# Side-chain edits at the interface of an antibody with a DUF2384 protein

A helical glutamine stands out in the binding site on this bacterial DUF2384 domain-containing protein: it hydrogen-bonds to the backbone of the starting antibody's CDR-H3 loop. The binder is an Fv, with residues labelled heavy or light and numbered sequentially along each chain. Every structure and binding outcome here comes from prediction, with nothing measured.

Target: MQSLKNEIITPEMKEIKLMIAQTVAQRNSLKKQMQNWYDEHPREHFPSMRDLMLVDATLSKLDSFYKRLWDYNNL

Starting design: VH: QVQLVQSGAEVKKPGASVKVSCKASGYHFGFSIINWVRQAPGQGLEWMGDINFFLDEIQYDKKFQGRVTMTRDTSISTAYMELSRLRSDDTAVYYCARSLVALISEGGMDVWGQGTTVTVSS VL: DIQMTQSPSFLSASVGDRVTITCRASQGIDENVAWYQQKPEKAPKRLIYAASSLQSGVPSRFSGSGSGTEFTLTISSLQPEDFATYYCQQSRGIGVTFGQGTKLEIK

Modelled complex:
Amino acid sequence: MQSLKNEIITPEMKEIKLMIAQTVAQRNSLKKQMQNWYDEHPREHFPSMRDLMLVDATLSKLDSFYKRLWDYNNL
Amino acid sequence: QVQLVQSGAEVKKPGASVKVSCKASGYHFGFSIINWVRQAPGQGLEWMGDINFFLDEIQYDKKFQGRVTMTRDTSISTAYMELSRLRSDDTAVYYCARSLVALISEGGMDVWGQGTTVTVSS
Amino acid sequence: DIQMTQSPSFLSASVGDRVTITCRASQGIDENVAWYQQKPEKAPKRLIYAASSLQSGVPSRFSGSGSGTEFTLTISSLQPEDFATYYCQQSRGIGVTFGQGTKLEIK
Repeated sequence: MQSLKNEIITPEMKEIKLMIAQTVAQRNSLKKQMQNWYDEHPREHFPSMRDLMLVDATLSKLDSFYKRLWDYNNL
Repeated sequence: QVQLVQSGAEVKKPGASVKVSCKASGYHFGFSIINWVRQAPGQGLEWMGDINFFLDEIQYDKKFQGRVTMTRDTSISTAYMELSRLRSDDTAVYYCARSLVALISEGGMDVWGQGTTVTVSS
Repeated sequence: DIQMTQSPSFLSASVGDRVTITCRASQGIDENVAWYQQKPEKAPKRLIYAASSLQSGVPSRFSGSGSGTEFTLTISSLQPEDFATYYCQQSRGIGVTFGQGTKLEIK
């Protein structure tokens, strides 16, 4: 499907998009680590759960910043 | 270019406090974590804590809990570390170092300040 | 607290040698390891992150490997500028722990 033409993407928006991609990659890595942990320690708390929560919070905030910038420049 | 520039050397007496500044440039300060790491003469690296400016979260190493305070002034892209009730074994070089919010657990510290020498002498 | 134990503490080598420095974690930390080079009176410089990812601008003679509890930093052909102290670092869970360091000296 063709994206909307004339979409304004600023340099700041591109930087945030890159950070989102990197943060998604980190979340995927931590989810893999959590899977491996529970496969070997099914009843023990994942020691990096705080990191996963921080990564999820980071991603949520980056998504919100991108949407606010997109709305400001395009609506 | 990304750069962290720290305040100058300090000489303090036991029982005093010291506050070291770390000014960032060349990147969006609000998207980073600033770590504080010290190194006593002839010794290894010792992590003291960090401040996550994006999520507004702070963690301190237990060794320094109750004596260290990490703060910021976003308007001038500056982080601060204050260590109170100084002892002679707090004599060290104090570094600030950046971690990226996108690489919290795997990234380590990609940019370091030049270090601030703090000497505590009786 | 996760302990990081480096070996050796001192290493004497010649230009052109292959050098390996090992770091052992007291518990599994997956790939959550970084490696640093520090020259006298200078700040540390990151060489490797995520156990094996090479920092941009670091010569390809540096490499990292390992997962779980055992990690290595390798210099494939030692150069004069590589004589320094090397540190590993973990950041799994709460906090950051460095190894005690490995001083690499000219033979």

Each step edits the running best, initially the starting design, and is compared with it.

## Heavy F54E/E106H

Heavy F54, in CDR-H2, rests against target T58, K61, L62 and F65 and makes a backbone hydrogen bond to K61, while heavy E106 hydrogen-bonds to target S29. Changing them to glutamate and histidine gives a predicted loss, and no reliable pose emerges. Placing a charge against leucine and phenylalanine is plausibly costly, though either edit could be responsible.

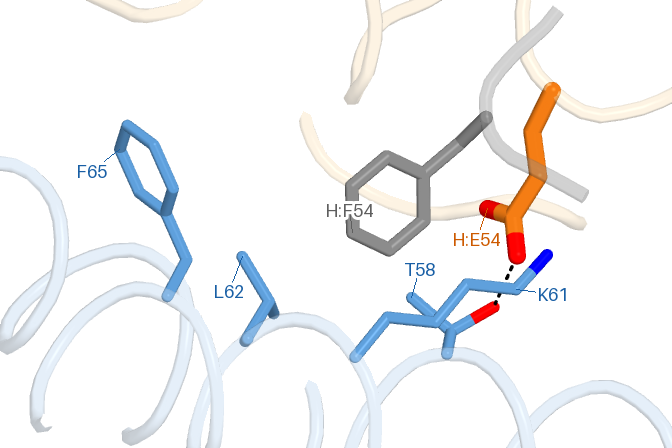
Heavy F54E, with the old side chain in gray, the new one in orange, and target T58, K61, L62 and F65 in blue. Throughout, dashed lines are the polar contacts of just the one model drawn; a bond that most other predictions lack is treated as absent in the text.

## Heavy I104Q/light G93A

This step puts glutamine at heavy I104 and alanine at light G93, which make backbone hydrogen bonds to target Q26 and D51, respectively. The variant scores below the running best, and its placement is uncertain. Such bonds need no particular side chain, so the cost may lie in loop shape or fit.

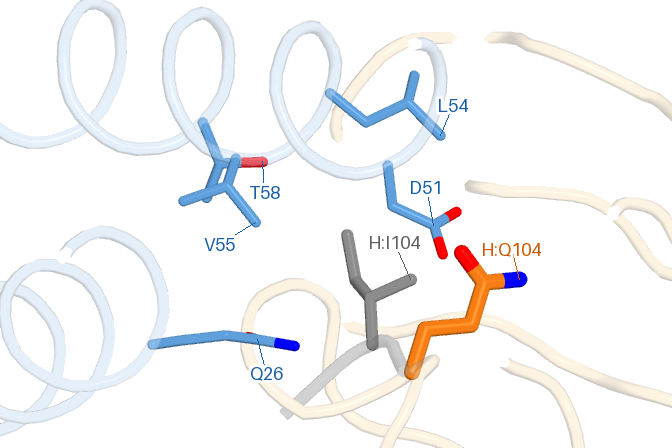
Heavy I104Q laid onto the earlier pose, near target Q26, L54 and V55.

## Heavy I104Q/light G93V

The same glutamine now accompanies valine at light G93, again altering the residues bonded to target Q26 and D51. Binding is predicted to be weaker, with no dependable structure. Glycine may permit a backbone shape that alanine and valine resist, but the shared heavy I104Q could equally explain both losses.

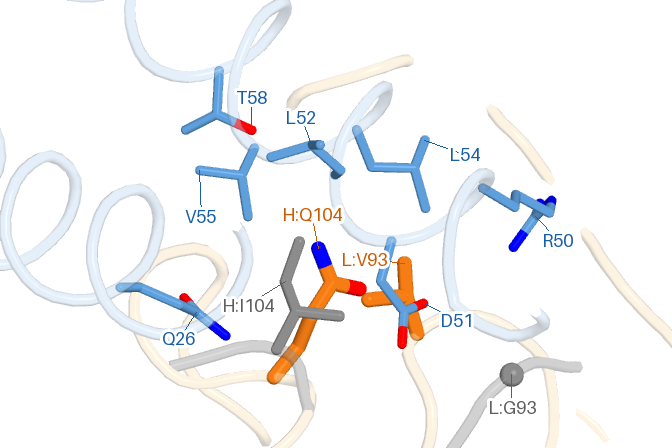
Light G93V and heavy I104Q superimposed on the earlier pose, with target Q26, R50, D51 and V55.

## Heavy F54Y/L103T

Tyrosine adds a hydroxyl to heavy F54, beside target L62 and F65, and threonine replaces heavy L103, whose backbone bonds to target Q26. The result is a large predicted loss. The new contacts cannot be assigned; both edits add polarity, and this pairing does not separate their effects.

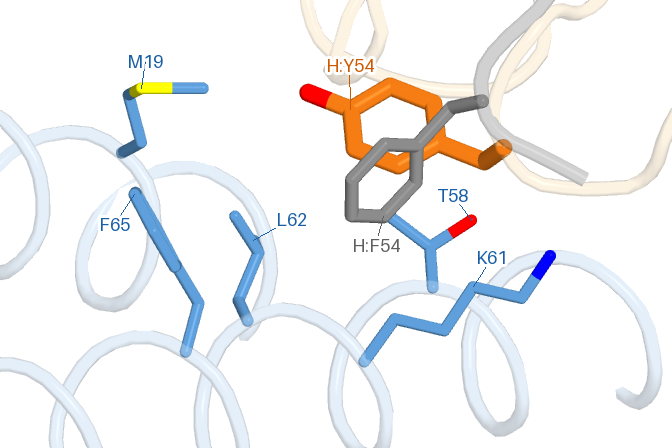
Heavy F54Y beside target M19, T58, K61, L62 and F65.

## Heavy F31V

Heavy F31, in CDR-H1, lies against target M19 and F65. With valine as the only change, the design scores far below the running best and has no convincing pose. Valine is probably too short to span the nonpolar surface that the ring covers.

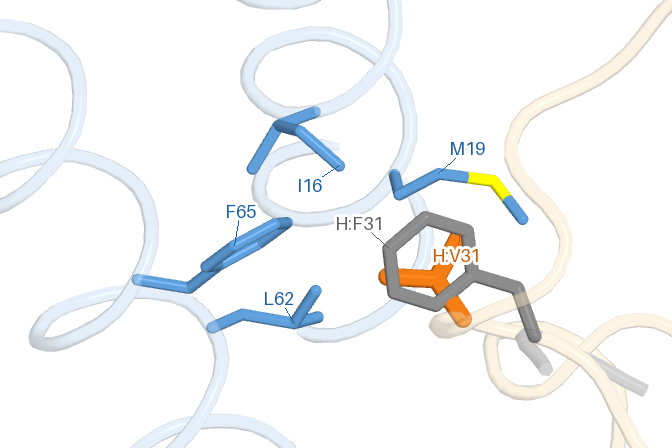
Heavy F31V with target I16, M19, L62 and F65.

## Heavy A102P

Proline replaces heavy A102, a CDR-H3 residue in contact with target Q22. This variant is predicted to bind much more weakly, and its orientation is unresolved. Proline removes the backbone NH and restricts rotation, which may disturb the neighbouring stretch that bonds to target Q26.

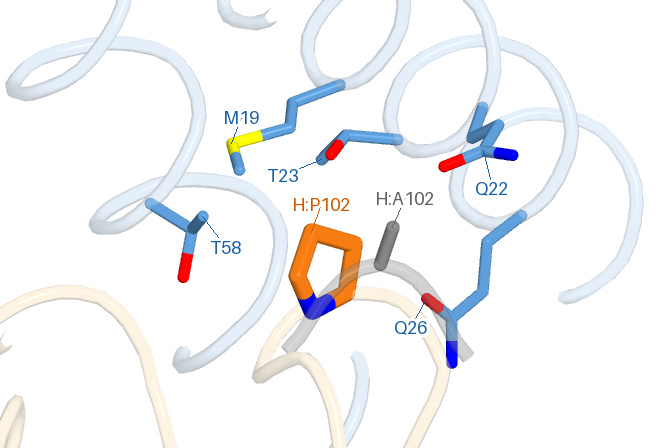
Heavy A102P near target M19, Q22 and Q26.

## Heavy L55W/S105H

Heavy L55, which leans on target L54 and A57, becomes tryptophan. Heavy S105, which only grazes target Q26, L30 and D51, becomes histidine. A large predicted loss follows, without a trustworthy model of the complex. Either rigid ring could crowd the helical surface.

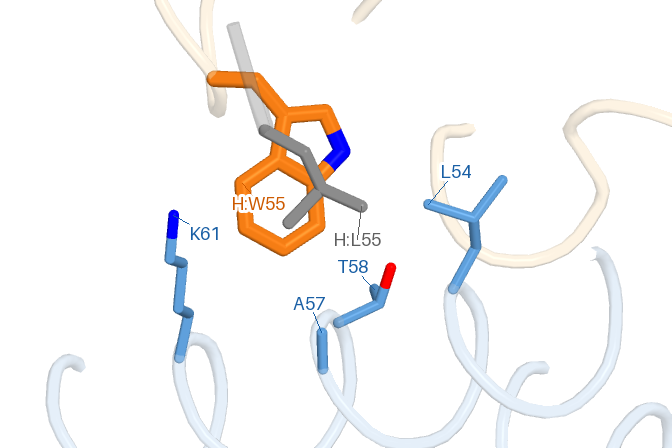
Heavy L55W with target L54, A57, T58 and K61.

## Heavy F54Y

Tyrosine is now tested alone at heavy F54, against the patch formed by target T58, K61, L62 and F65. It scores far below the running best and cannot be placed with confidence. The hydroxyl alone thus suffices for a large predicted loss, perhaps because the patch offers it neither room nor a hydrogen-bond partner.

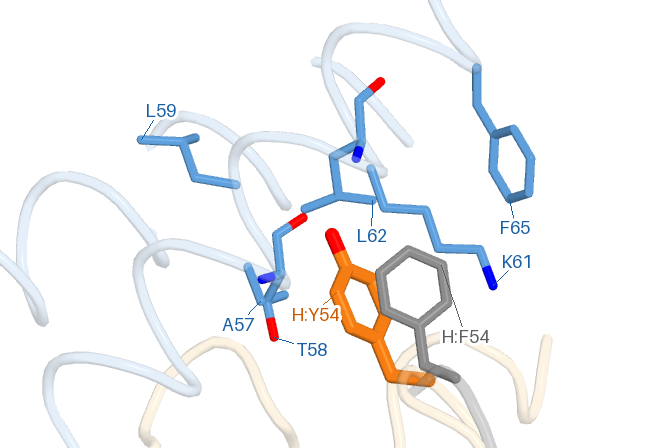
Heavy F54Y laid onto the earlier pose, facing target T58, K61, L62 and F65.

## Heavy F31S/light G93A

Serine replaces the heavy F31 ring that covers target M19 and F65, and alanine replaces light G93, the partner of target D51. Predicted binding falls steeply, leaving no clear pose. As with valine, lost nonpolar contact at heavy position 31 is a likely cause, although the light-chain edit may contribute.

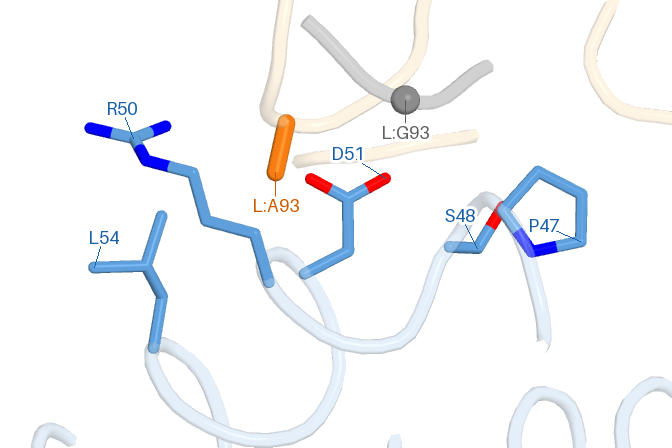
Light G93A overlaid on the earlier pose, near target P47, S48, R50 and D51.

## Heavy F54L

Leucine takes the place of heavy F54 against target T58, K61, L62 and F65. Predicted binding is essentially unchanged, and the running best keeps phenylalanine. Leucine reaches the same residues, although the backbone bond to target K61 disappears, as does the bond between light N32 and target Q33. Set beside glutamate and tyrosine, this suggests that the patch needs a nonpolar side chain that fits, whether aromatic or not.

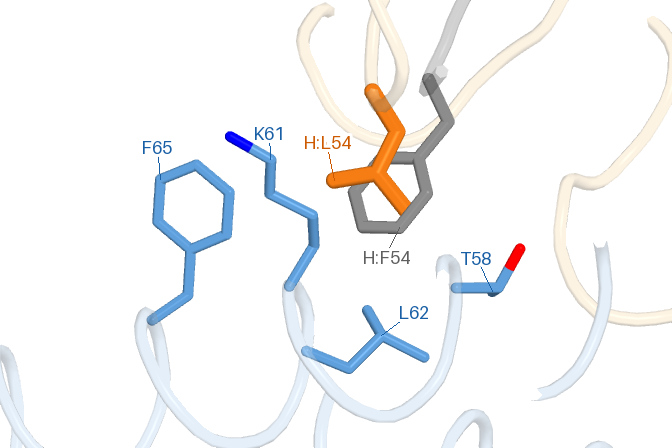
Heavy F54L against target T58, K61, L62 and F65.

## Heavy Q59D/A102K

Heavy Q59, in marginal contact with target R50, becomes aspartate, and heavy A102, against target Q22, becomes lysine. The pair brings a predicted loss and an uncertain pose. Aspartate could in principle attract the arginine, while lysine may be too long for alanine's place, but neither effect is isolated.

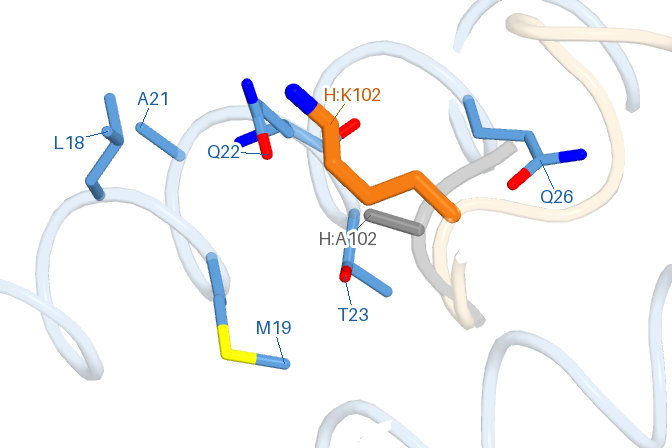
Heavy A102K laid onto the earlier pose, among target L18, M19, Q22 and Q26.

## Heavy S105L

Heavy S105, only loosely in touch with target Q26, L30 and D51, is changed to leucine. The design is predicted to bind much more tightly and becomes the running best.

The leucine settles against target D51 and V55. Elsewhere, heavy A102 reaches target M19, light D30 hydrogen-bonds to target Q33, and light R92 meets target D51. In exchange, heavy L55 leaves target L54, heavy E57 loses its salt bridge to target R50, and heavy I104 loses its backbone bond to target Q26. Leucine probably fills partly nonpolar space that serine leaves open. Histidine, flatter and more polar, may suit it less, though it appears only alongside heavy L55W.

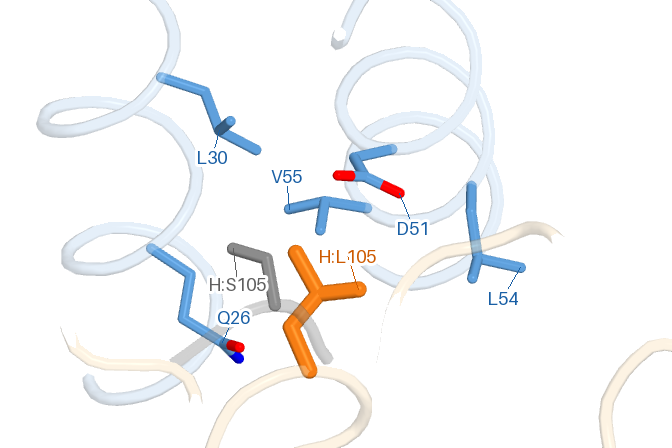
Heavy S105L with target Q26, L30, D51 and V55.

## Heavy A102P in the S105L background

Heavy A102 now touches target M19 and Q22 and makes a backbone hydrogen bond to target Q26. Proline here scores below the running best, so alanine stays. The proline keeps the M19 contact and the Q26 bond but loses Q22, and heavy L105 parts from target V55. A predicted loss in both backgrounds suggests that proline distorts the loop's fit.

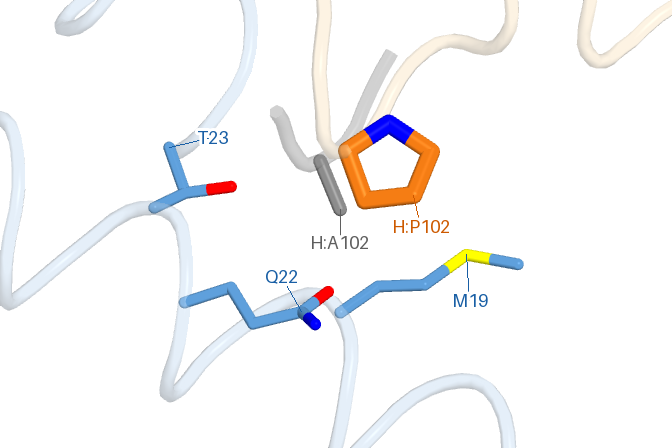
Heavy A102P beside target M19, Q22 and T23.

## Heavy S99V/light I94D

Valine replaces heavy S99, which has no consistent contact with the target, and aspartate replaces light I94, which lies against target R50. Together they yield a predicted gain, and both are carried forward.

Heavy V99 still makes no persistent contact, and light D94 only brushes R50. Within CDR-H3, heavy I104 regains its backbone bond to target Q26 and shifts from target L54 to V55, while heavy L105 trades target D51 and V55 for Q26. The edited residues' own contacts do not explain the gain. Valine may reshape the loop, or aspartate may complement the arginine's charge at a distance.

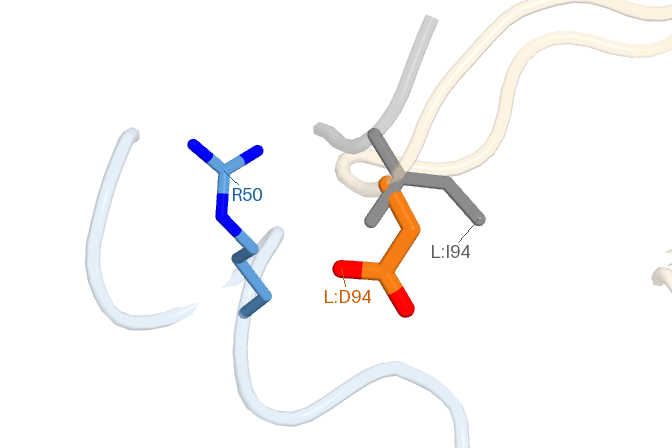
Light I94D near target R50.

## Heavy H28T/F53L

Heavy H28, which scarcely reaches target E15, becomes threonine, and heavy F53, with no stable target contact, becomes leucine. This variant scores above the running best and replaces it. Heavy T28 hydrogen-bonds to E15, and heavy F31 now also rests against that glutamate, whereas heavy L53 gains no lasting contact. A short hydroxyl donor suits a carboxylate and offers the more visible explanation, but an indirect effect of heavy F53L remains possible.

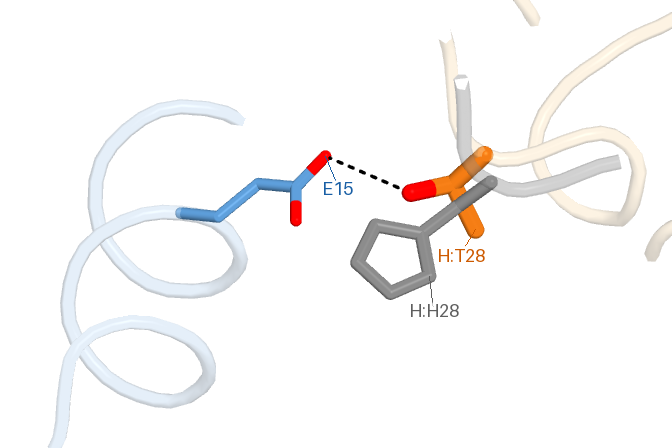
Heavy H28T with target E15.

## Heavy H28T/F53L/S99V/S105L with light I94D

The overall best combines these edits. It scores far above the starting design, and its interface is predicted with confidence.

Final design: VH: QVQLVQSGAEVKKPGASVKVSCKASGYTFGFSIINWVRQAPGQGLEWMGDINLFLDEIQYDKKFQGRVTMTRDTSISTAYMELSRLRSDDTAVYYCARVLVALILEGGMDVWGQGTTVTVSS VL: DIQMTQSPSFLSASVGDRVTITCRASQGIDENVAWYQQKPEKAPKRLIYAASSLQSGVPSRFSGSGSGTEFTLTISSLQPEDFATYYCQQSRGDGVTFGQGTKLEIK

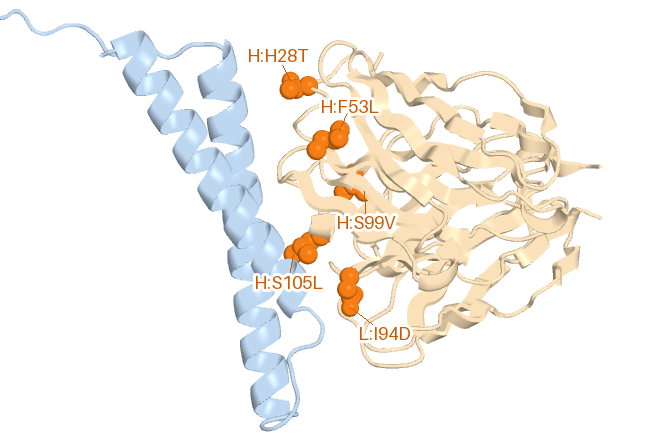
The final complex, with the target in pale blue, the binder in pale orange and side chains that differ from the start as orange spheres.

At the centre of the site, the predictions favor a CDR-H3 whose backbone hydrogen-bonds to target Q26, here through heavy A102, I104 and L105. They favor a small alanine at heavy 102 and leucine at heavy 105, the only edit to give a predicted gain on its own. In the final model that leucine lies on target Q26 and L30, while heavy I104 covers target V55.

Nonpolar side chains are preferred on the adjoining surface: phenylalanine at heavy 31 over target I16, M19 and F65, and phenylalanine or leucine at heavy 54 against target T58, K61 and L62. Polar partners complete the modelled interface. Heavy T28 bonds to target E15, heavy E57 again forms a salt bridge with target R50, and light D30, R92 and G93 bond to target Q33, P47 and D51, respectively. Heavy T28, L53 and V99 and light D94 are supported only through paired edits.

The predictions argue most clearly against shrinking heavy F31, adding a hydroxyl to heavy F54 or placing proline at heavy 102. More tentatively, since the edits come in pairs, they discourage charge at heavy 54 or 102, bulky rings at heavy 55 and 105, and replacing heavy I104 and light G93.